# Reshaping a Minibinder for a DUF1579 Domain-Containing Protein

The target is a DUF1579 domain-containing protein from Polyangiales.

Target sequence: METAPFDATPHHQRLARLVGRWRGVARTFFEPSSAPEVAPWDATIELLLGGRFLRMRYVSRVMGKPIAGELTIAREIGERRWLMSWIDSFHTSPAILASEGARDDEAIRASGTYFAGEGHPRWGWRTEVHDERAPASLRIVMTNISPEGEESAAIEIELEPG

Starting binder sequence: SVIDILIEKAKEVKDEEIRKEVLKYFKSQKKYGLNLSFGPLLHKLKKLVENASDEVVDEKLEKLANYTGDDEEIAKVIIEIVENLAKEKQ

Predicted starting complex, target first:
């Protein structure tokens, strides 16, 4: 059953402009000072449930093995912030990474924490979607945040219409 | 699987403190169905090896960046990183 169309805020119109096929590369940093692993990133962005949510579905590779995932983005009108939900067969498995942005932040970015294993404090993770060059290109930047707040590059994704 | 191979290889790490931490980490990742994440592991190991050289870790991680998918080879490179950090503790 289709839901009624959502006639949305400028933020939702901004998400709608990202719809389409995207191809490019992901750079995965095992350590920030090291050369990253470079792998193809093939993605499709679509709107869900009448334009209320954006979902990117993608395939890529890490350590030479295939991975796949989905990133969902919402604009929460009531609290004026971006929300994200990320599932990935390697990076988040078997959890969902739930992230939230700061109130009134216009940049599409959100942070959450993840379980880093027994005996380790939870770590932080920030995801940023840089859409200022859309539809010509799209860049996604992910940052690992230690329990002390130290930030390091984790994944950088550069995309063009494909 | 890479994690199973890592657990077996980690048992042979000579430095007791590092061996215990690495085994705990790999067993936790296996127990909870997590995949490898080097950030938390390296963060803890570098604290044990006070001022560990990034150069030693970076050389081996560059090999992983160009890797083509053999579990034994992946595990071997990861254990080499652990062993090199252990040598710097000495």
């Amino acid at each position: 059953m289709e839901t009624a169309p959502f006639d949305a805020t400028p933020h939702h119109q901004r998400l709608a402009r990202l719809v389409g096929r995207w191809r490019g590369v992901a750079r995965t940093f095992f350590e920030p000072s090291s050369a990253p692993e470079v792998a193809p990133w093939d993605a499709t962005i679509e709107l869900l449930l009448g334009g209320r949510f954006l979902r990117m579905r993608y395939v890529s590779r890490v350590m030479g093995k295939p991975i796949a995932g989905e990133l969902t983005i919402a604009r929460e009108i009531g609290e004026r912030r971006w929300l994200m939900s990320w599932i990935d067969s390697f990076h988040t498995s078997p959890a969902i990474l739930a992230s939230e942005g700061a109130r009134d932040d216009e940049a599409i970015r959100a942070s959450g924490t993840y379980f880093a294993g027994e005996g380790h404090p939870r770590w932080g993770w920030r995801t940023e979607v840089h859409d200022e060059r859309a539809p010509a290109s799209l860049r996604i930047v992910m940052t690992n945040i230690s329990p002390e707040g130290e930030e390091s590059a984790a994944i950088e994704i550069e995309l063009e219409p494909g | 699987s890479v994690i199973d191979i890592l657990i077996e290889k980690a048992k042979e790490v000579k430095d007791e403190e590092i061996r215990k931490e690495v085994l705990k980490y790999f067993k936790s990742q296996k127990k909870y169905g997590l995949n490898l994440s080097f950030g938390p592991l390296l963060h803890k190991l570098k604290k044990l090896v006070e001022n560990a050289s990034d150069e030693v870790v970076d050389e081996k991680l560059e090999k992983l960046a160009n890797y083509t998918g053999d579990d034994e080879e992946i595990a071997k490179v990861i254990i080499e990183i652990v062993e090199n950090l252990a040598k710097e503790k000495q």

Every structure and every outcome below was computed, so a change in binding here is a prediction and not a measurement.

## Helices 3 and 4 and the loop between helices 2 and 3

For this binder, Phe38→Ser together with Ala65→Met was predicted to hinder binding, and the baseline stayed as it was. Phe38, on helix 3, had rested against the target's Phe30, while Ala65, on helix 4, had sat against the target's Glu37. With both replacements in place, the model gave no placement of either new side chain reliable enough to read contacts from. A likely factor is that serine is small and polar, a poor substitute for an aromatic ring beside Phe30. The larger methionine may have mattered too, and the variant cannot separate the two.

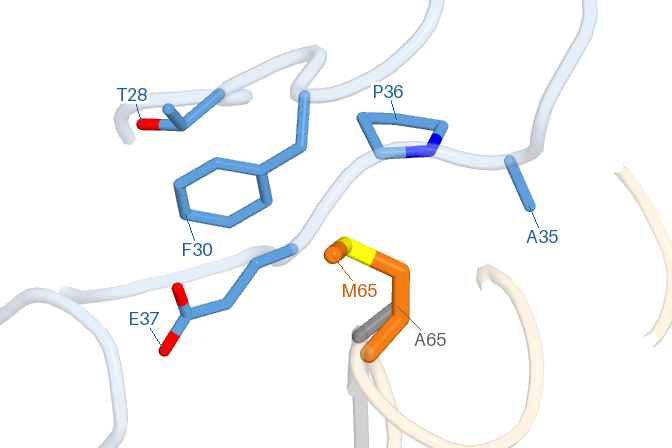
Close-up of Ala65→Met near the target's Thr28, Phe30, Ala35, Pro36 and Glu37, with the old side chain in gray, the new one in orange and the target's residues in blue. Each close-up shows one of several predicted models, with close polar atoms joined by dashes; the text counts only contacts that most of the models share.

Binding was evaluated for Leu36→Pro with His43→Asp, which was predicted to hurt binding, so neither was kept. Leu36, in the loop before helix 3, had made only slight contact with the target's Met63 and Phe90. His43, on helix 3, did more: it lay against the target's Trp123 and hydrogen-bonded to the target's Glu148. Neither replacement could be placed with confidence. Aspartate carries the same negative charge as Glu148, which probably made it a poor neighbor there, though the proline came along with it and may share the blame.

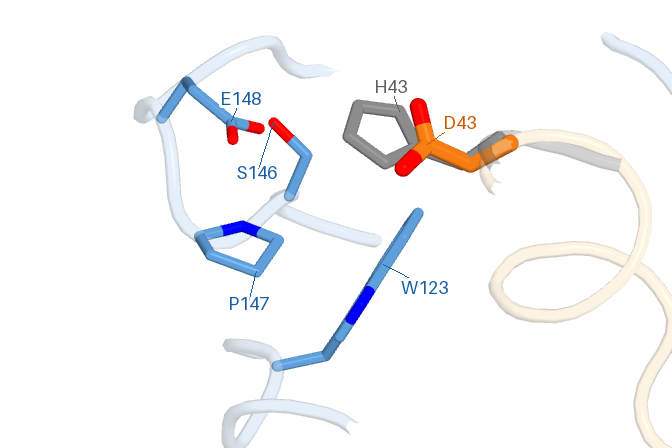
Close-up of His43→Asp near the target's Trp123, Ser146, Pro147 and Glu148.

Let's talk about Asn35→Ser, Lys44→Asn and Lys46→Tyr, made together. They were predicted to leave binding to the target about the same, and the baseline was not changed. Asn35, in the loop before helix 3, had used its side chain to hydrogen-bond to the backbone of the target's Ser89 and Phe90. Ser35 kept the bond to Phe90 and its packing there, but lost the one to Ser89. On helix 3, Lys44 had packed against the target's His120, and Asn44 hydrogen-bonded to that histidine instead. Lys46 had formed a salt bridge with the target's Glu31, whereas Tyr46 found no steady partner. The modest losses and gains may simply have offset one another.

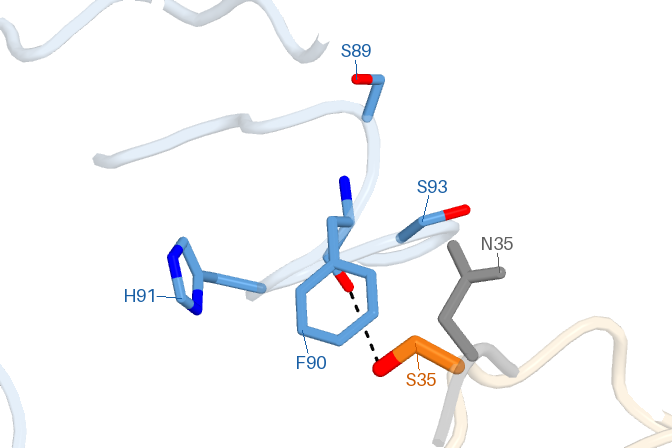
Close-up of Asn35→Ser near the target's Ser89, Phe90, His91 and Ser93.

Leu34→Asn with Lys44→Tyr came next: binding was predicted to improve greatly over the baseline, and both replacements were carried forward. Leu34, in the loop before helix 3, had packed against the target's Phe115; Asn34 only grazed Phe115, Ser93 and Pro94. The new contacts centered on position 44 of helix 3. Where Lys44 had touched only the target's His120, Tyr44 packed against both His120 and Trp123, hydrogen-bonded to Trp123, and reached the backbone of the target's Ala116 with another hydrogen bond. An aromatic ring with a polar hydroxyl plausibly suits this mixed surface. Still, the two replacements arrived together, so the gain belongs to the pair.

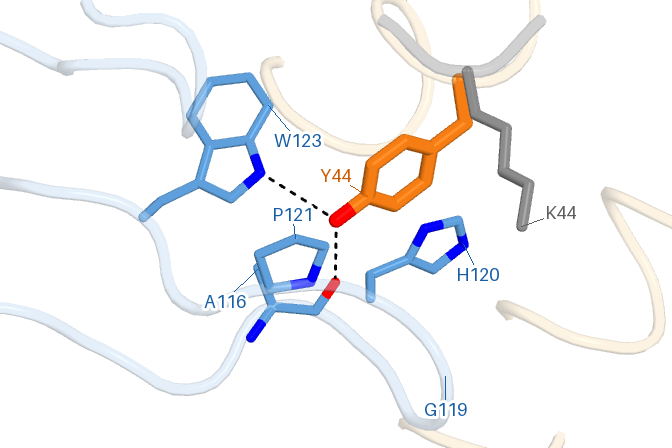
Close-up of Lys44→Tyr near the target's Ala116, Gly119, His120, Pro121 and Trp123.

## Helix 2 and the loop between helices 4 and 5

Judged against the new baseline, Tyr32→Lys with Ala65→Ile was predicted to confer much diminished binding to the target, and both were dropped. Tyr32, on helix 2, had packed against the target's Phe115 and Glu118; Lys32 kept only the contact with Phe115. On helix 4, Ile65 still lay against the target's Glu37 and added Pro36, yet the neighboring Leu64 lost its contact with the target's Phe30. The extra bulk at position 65 may have disturbed that neighbor, but the variant does not show which replacement did the damage.

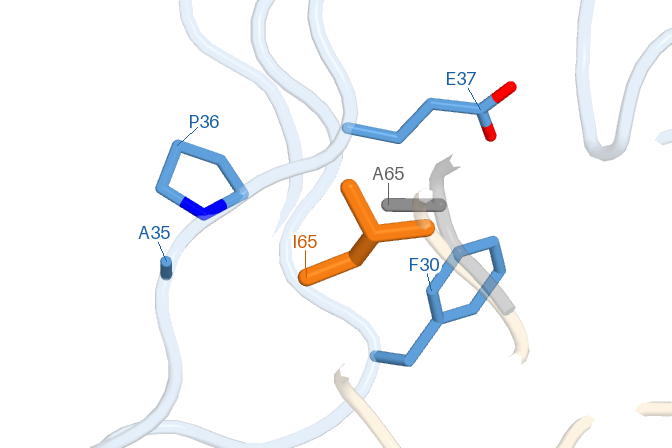
Close-up of Ala65→Ile near the target's Phe30, Ala35, Pro36 and Glu37.

For this binder, Tyr67→Ser, tried alone, was predicted to help binding by a large margin, and it joined the baseline. Position 67 lies in the loop between helices 4 and 5. Tyr67 had made only faint contact with the target's Met63 and Gly64. Ser67 packed against Met63 and used its side chain to hydrogen-bond to the backbone of that residue. A small polar side chain seems to fit here better than a large ring. The gain came despite a few lost contacts elsewhere, including that of the binder's Leu61 with the target's Phe30, and because nothing else was changed, it can be credited to this replacement.

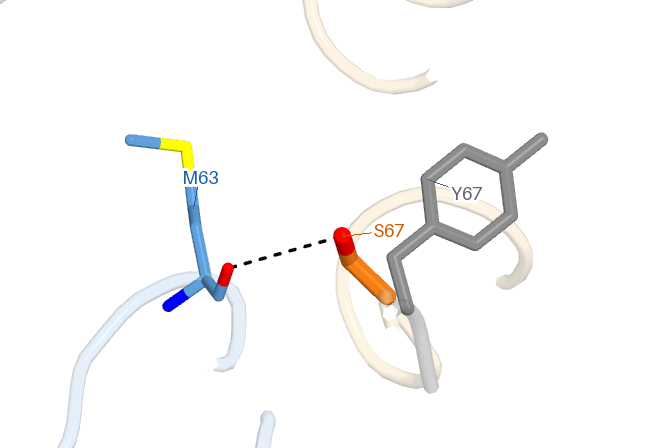
Close-up of Tyr67→Ser near the target's Met63.

Binding was evaluated for Tyr25→Leu, Lys31→Glu and Gly33→Ala, which together were predicted to hurt binding badly; the baseline stood. On helix 2, Tyr25 had packed against the target's Gly117, while Leu25 only brushed His120. Further along that helix, Lys31 had formed a salt bridge with the target's Glu118. Glu31 put a second negative charge close to the first, and this probable repulsion is the plainest explanation available. Gly33, in the loop that follows, had scarcely met the target's Ser93 and Pro94, and Ala33 did no more. The share of each replacement remains unknown.

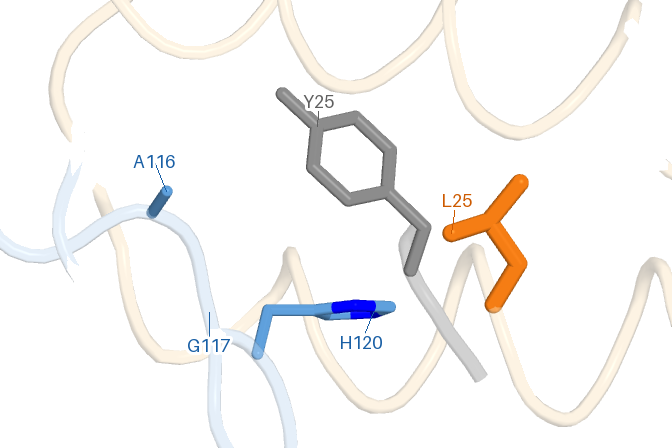
Close-up of Tyr25→Leu near the target's Ala116, Gly117 and His120.

## Around the target's Glu31, Met63 and Glu118

Let's talk about Lys46→Arg and Leu64→Phe. Together they were predicted to hurt binding to the target severely, so the baseline kept its lysine and leucine. Lys46, on helix 3, had a salt bridge with the target's Glu31; Arg46, though also positively charged, made only marginal contact with it. On helix 4, Phe64 packed against the same two target residues as Leu64 had, Phe30 and Met63. Other binder residues even gained contacts. The contacts do not account for so large a predicted loss.

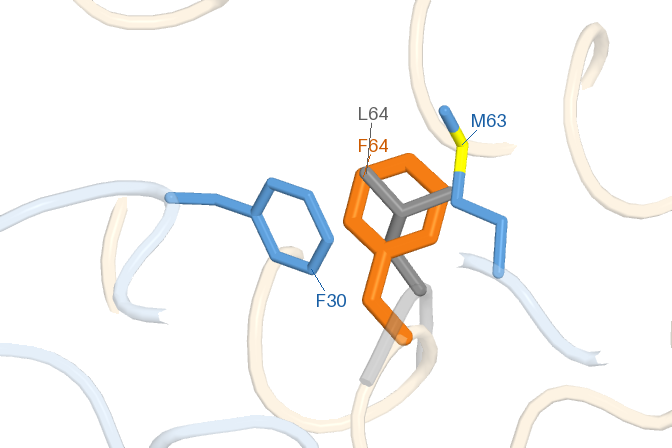
Close-up of Leu64→Phe near the target's Phe30 and Met63.

Tyr32→Glu with Phe38→Ile: binding was predicted to hold about steady versus the baseline, which was left unchanged. On helix 2, Glu32 kept the contact with the target's Phe115 but lost the one with Glu118, and the neighboring Lys31 lost its salt bridge to Glu118. On helix 3, Ile38 still covered the target's Phe30 and also reached Met63. One greasy side chain took the place of another at position 38, which may have helped keep the balance. Charge alone does not explain position 32, since lysine there, in other company, had fared far worse than this glutamate.

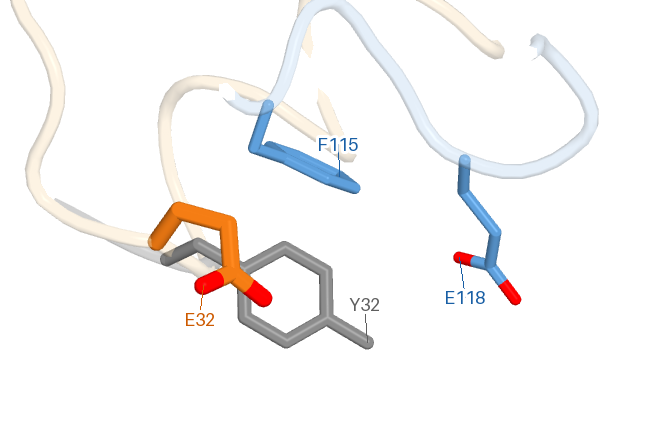
Close-up of Tyr32→Glu near the target's Phe115 and Glu118.

Judged against the baseline, Gly33→Ser, Lys47→Ala and Ile74→Val were predicted to confer much diminished binding to the target, and none was kept. Ser33, in the loop after helix 2, touched the target's Ser93 and Pro94 as lightly as glycine had. On helix 3, Lys47 had formed a salt bridge with the target's Glu148; Ala47, lacking a charge, met nothing steadily. On helix 5, Val74 had a weaker hold on the target's Met63 than the longer isoleucine. The lost salt bridge is a reasonable suspect, but the three replacements were not separated.

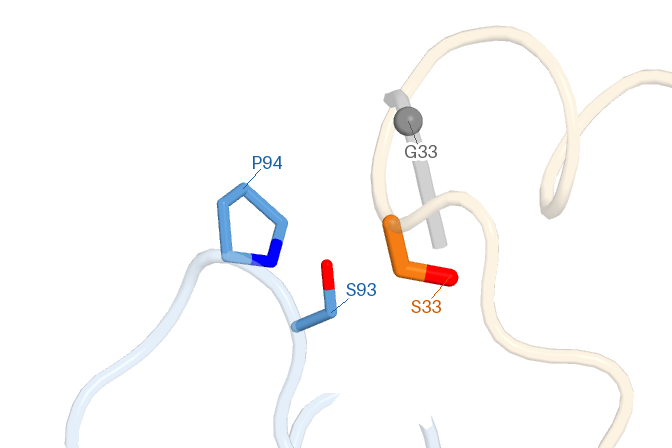
Close-up of Gly33→Ser near the target's Ser93 and Pro94.

## Helices 2 and 3 near the target's Glu118 and Trp123

For this binder, Lys24→Pro with Pro40→Tyr was predicted to hinder binding greatly, leaving the baseline in place. Lys24, on helix 2, had only skimmed the target's Glu118, Gly119 and His120, and Pro24 had no steady contact. On helix 3, Pro40 had packed against the target's Tyr114, Ala116 and Trp123; Tyr40 kept the last two and lost Tyr114. Other helix 2 residues also let go: Tyr25 from Gly117, and Lys31 and Tyr32 from Glu118. Proline within a helix tends to disrupt it, which may explain those losses, although Tyr40 could have contributed.

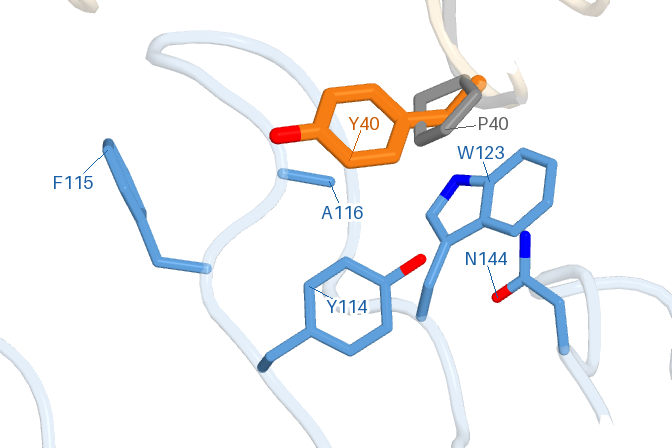
Close-up of Pro40→Tyr near the target's Tyr114, Phe115, Ala116, Trp123 and Asn144.

Binding was evaluated for Ser28→Glu with Asp71→Ser, which was predicted to hurt binding severely, and the baseline did not move. Ser28, on helix 2, had packed against the target's Glu118 and used its side chain to hydrogen-bond to that residue's backbone. Asp71, on helix 5, had formed a salt bridge with the target's Lys65. The model could not settle either new side chain. Both replacements worked against the local charges, one adding a negative charge beside Glu118 and the other removing Lys65's partner, so either or both may be responsible.

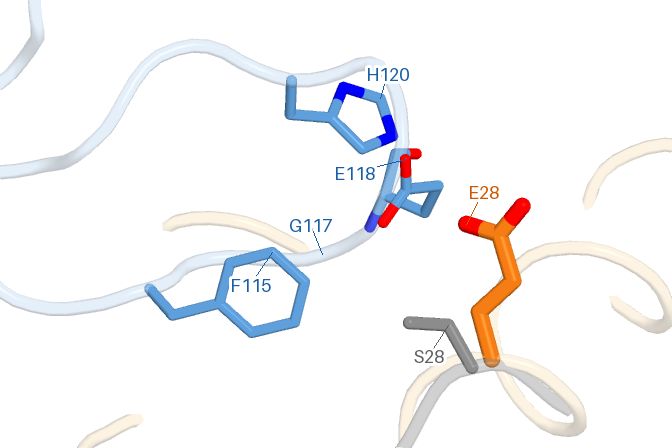
Close-up of Ser28→Glu near the target's Phe115, Gly117, Glu118 and His120.

Let's talk about His43→Phe, Tyr44→Phe and Lys47→Glu, all on helix 3. They were predicted to hurt binding to the target greatly, and the baseline kept all three original residues. Phe43 still packed against the target's Trp123 but lost the hydrogen bond to Glu148. Phe44 kept only its packing on His120, giving up Trp123 and the hydrogen bonds to Trp123 and the backbone of Ala116. Glu47 lost the salt bridge with the target's Glu148. The common thread is probably polarity: phenylalanine cannot hydrogen-bond through its side chain, and glutamate cannot pair with another glutamate as lysine does.

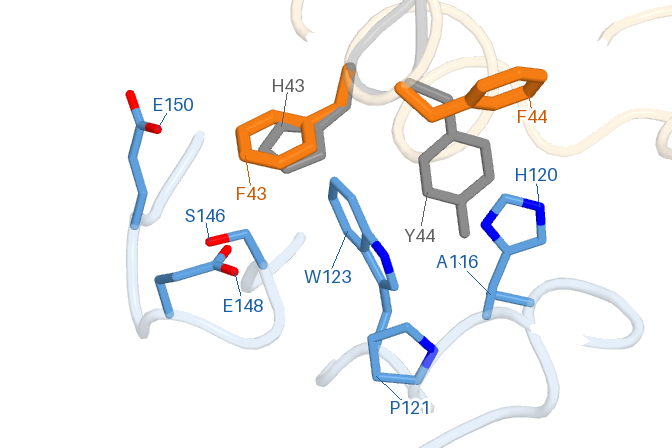
Close-up of Tyr44→Phe and His43→Phe near the target's Ala116, His120, Pro121, Trp123, Ser146, Glu148 and Glu150.

## Helix 4 and its neighbors

Leu42→Glu with Ala65→Lys: binding was predicted to deteriorate sharply versus the baseline, and neither was adopted. Leu42, on helix 3, had packed against the target's Glu31; Glu42 set a like charge near it, a probable source of repulsion. On helix 4, Lys65 made more contacts than alanine had, packing against the target's Ala35, Pro36 and Glu37 and hydrogen-bonding through its side chain to the backbone of Ala35. Those additions did not rescue the variant.

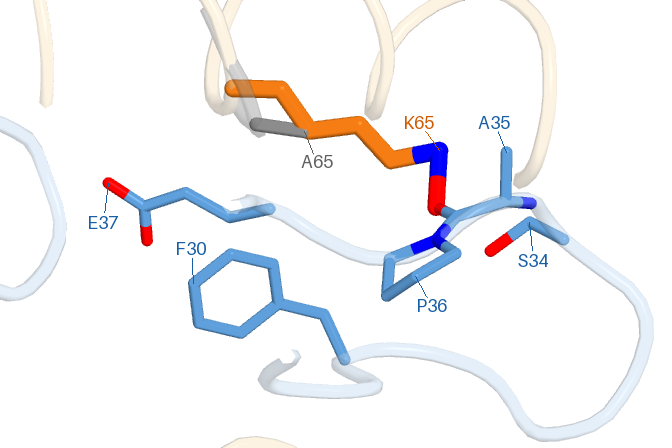
Close-up of Ala65→Lys near the target's Phe30, Ser34, Ala35, Pro36 and Glu37.

Judged against the baseline, Phe38→Leu, Glu50→Gly and Asp58→Met were predicted to confer improved binding to the target, a plain gain, and all three were carried forward. On helix 3, Leu38 packed against the target's Phe30 just as phenylalanine had. Position 50, in the loop between helices 3 and 4, had no steady target contact before or after. On helix 4, Asp58 had barely met the target's Ser33 and Ser34, whereas Met58 packed against both, and nearby Asp54 gained a hydrogen bond to Ser33. Methionine's longer side chain may explain the better coverage, but the gain belongs to the trio.

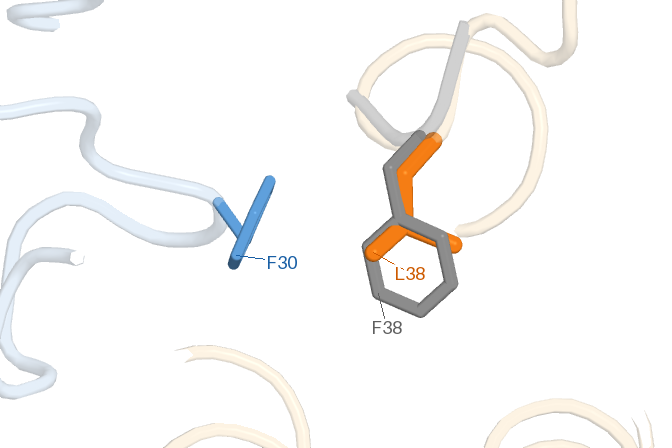
Close-up of Phe38→Leu near the target's Phe30.

This last variant was the overall best, with predicted binding far better than that of the starting design. It carries Leu34→Asn, Phe38→Leu, Lys44→Tyr, Glu50→Gly, Asp58→Met and Tyr67→Ser.

Final binder sequence: SVIDILIEKAKEVKDEEIRKEVLKYFKSQKKYGNNLSLGPLLHYLKKLVGNASDEVVMEKLEKLANSTGDDEEIAKVIIEIVENLAKEKQ

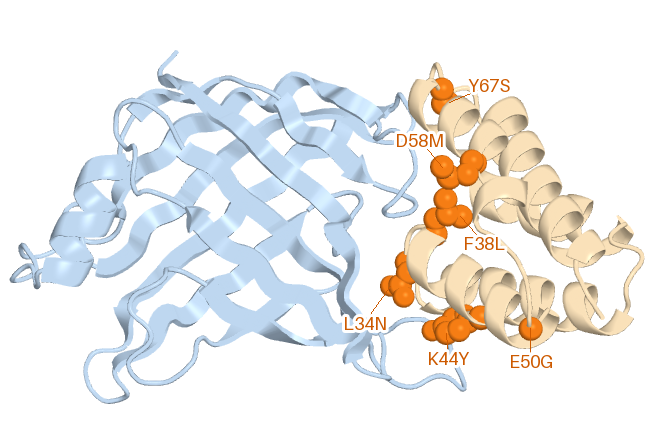
The whole final complex, with the target in pale blue, the binder in pale orange and the side chains that differ from the start shown as orange spheres.

## What this target wants from a binder

The predictions favor a helix 3 that meets the target's Trp123 and His120 with side chains that are both ring-bearing and polar: tyrosine at 44 and histidine at 43. Lysine at 47 suits the target's Glu148; alanine and glutamate there both appeared in much weaker variants, though always in company.

Position 38 favors a greasy side chain against the target's Phe30. Leucine and isoleucine appeared in variants that gained or held steady, serine in one that lost.

At 67, a small polar serine is the clearest lesson, because it was tested alone. At 58, methionine looks useful, with the doubt that it arrived alongside other replacements.

The target's Glu31, Glu118 and Glu148 make added negative charge risky at binder positions 28, 31, 42, 43 and 47. Lysine at 31 and aspartate at 71, facing the target's Lys65, are sensible to keep. The rule has limits: glutamate at 32 was tolerated in its one variant, and the salt bridge from Lys46 could be lost without a predicted penalty in one combination.

Finally, the predictions favor leaving alanine at 65, since methionine, isoleucine and lysine all came with losses, and glycine at 33, where alanine and serine did too. None of those was tested alone. More contact at one position did not guarantee better predicted binding overall.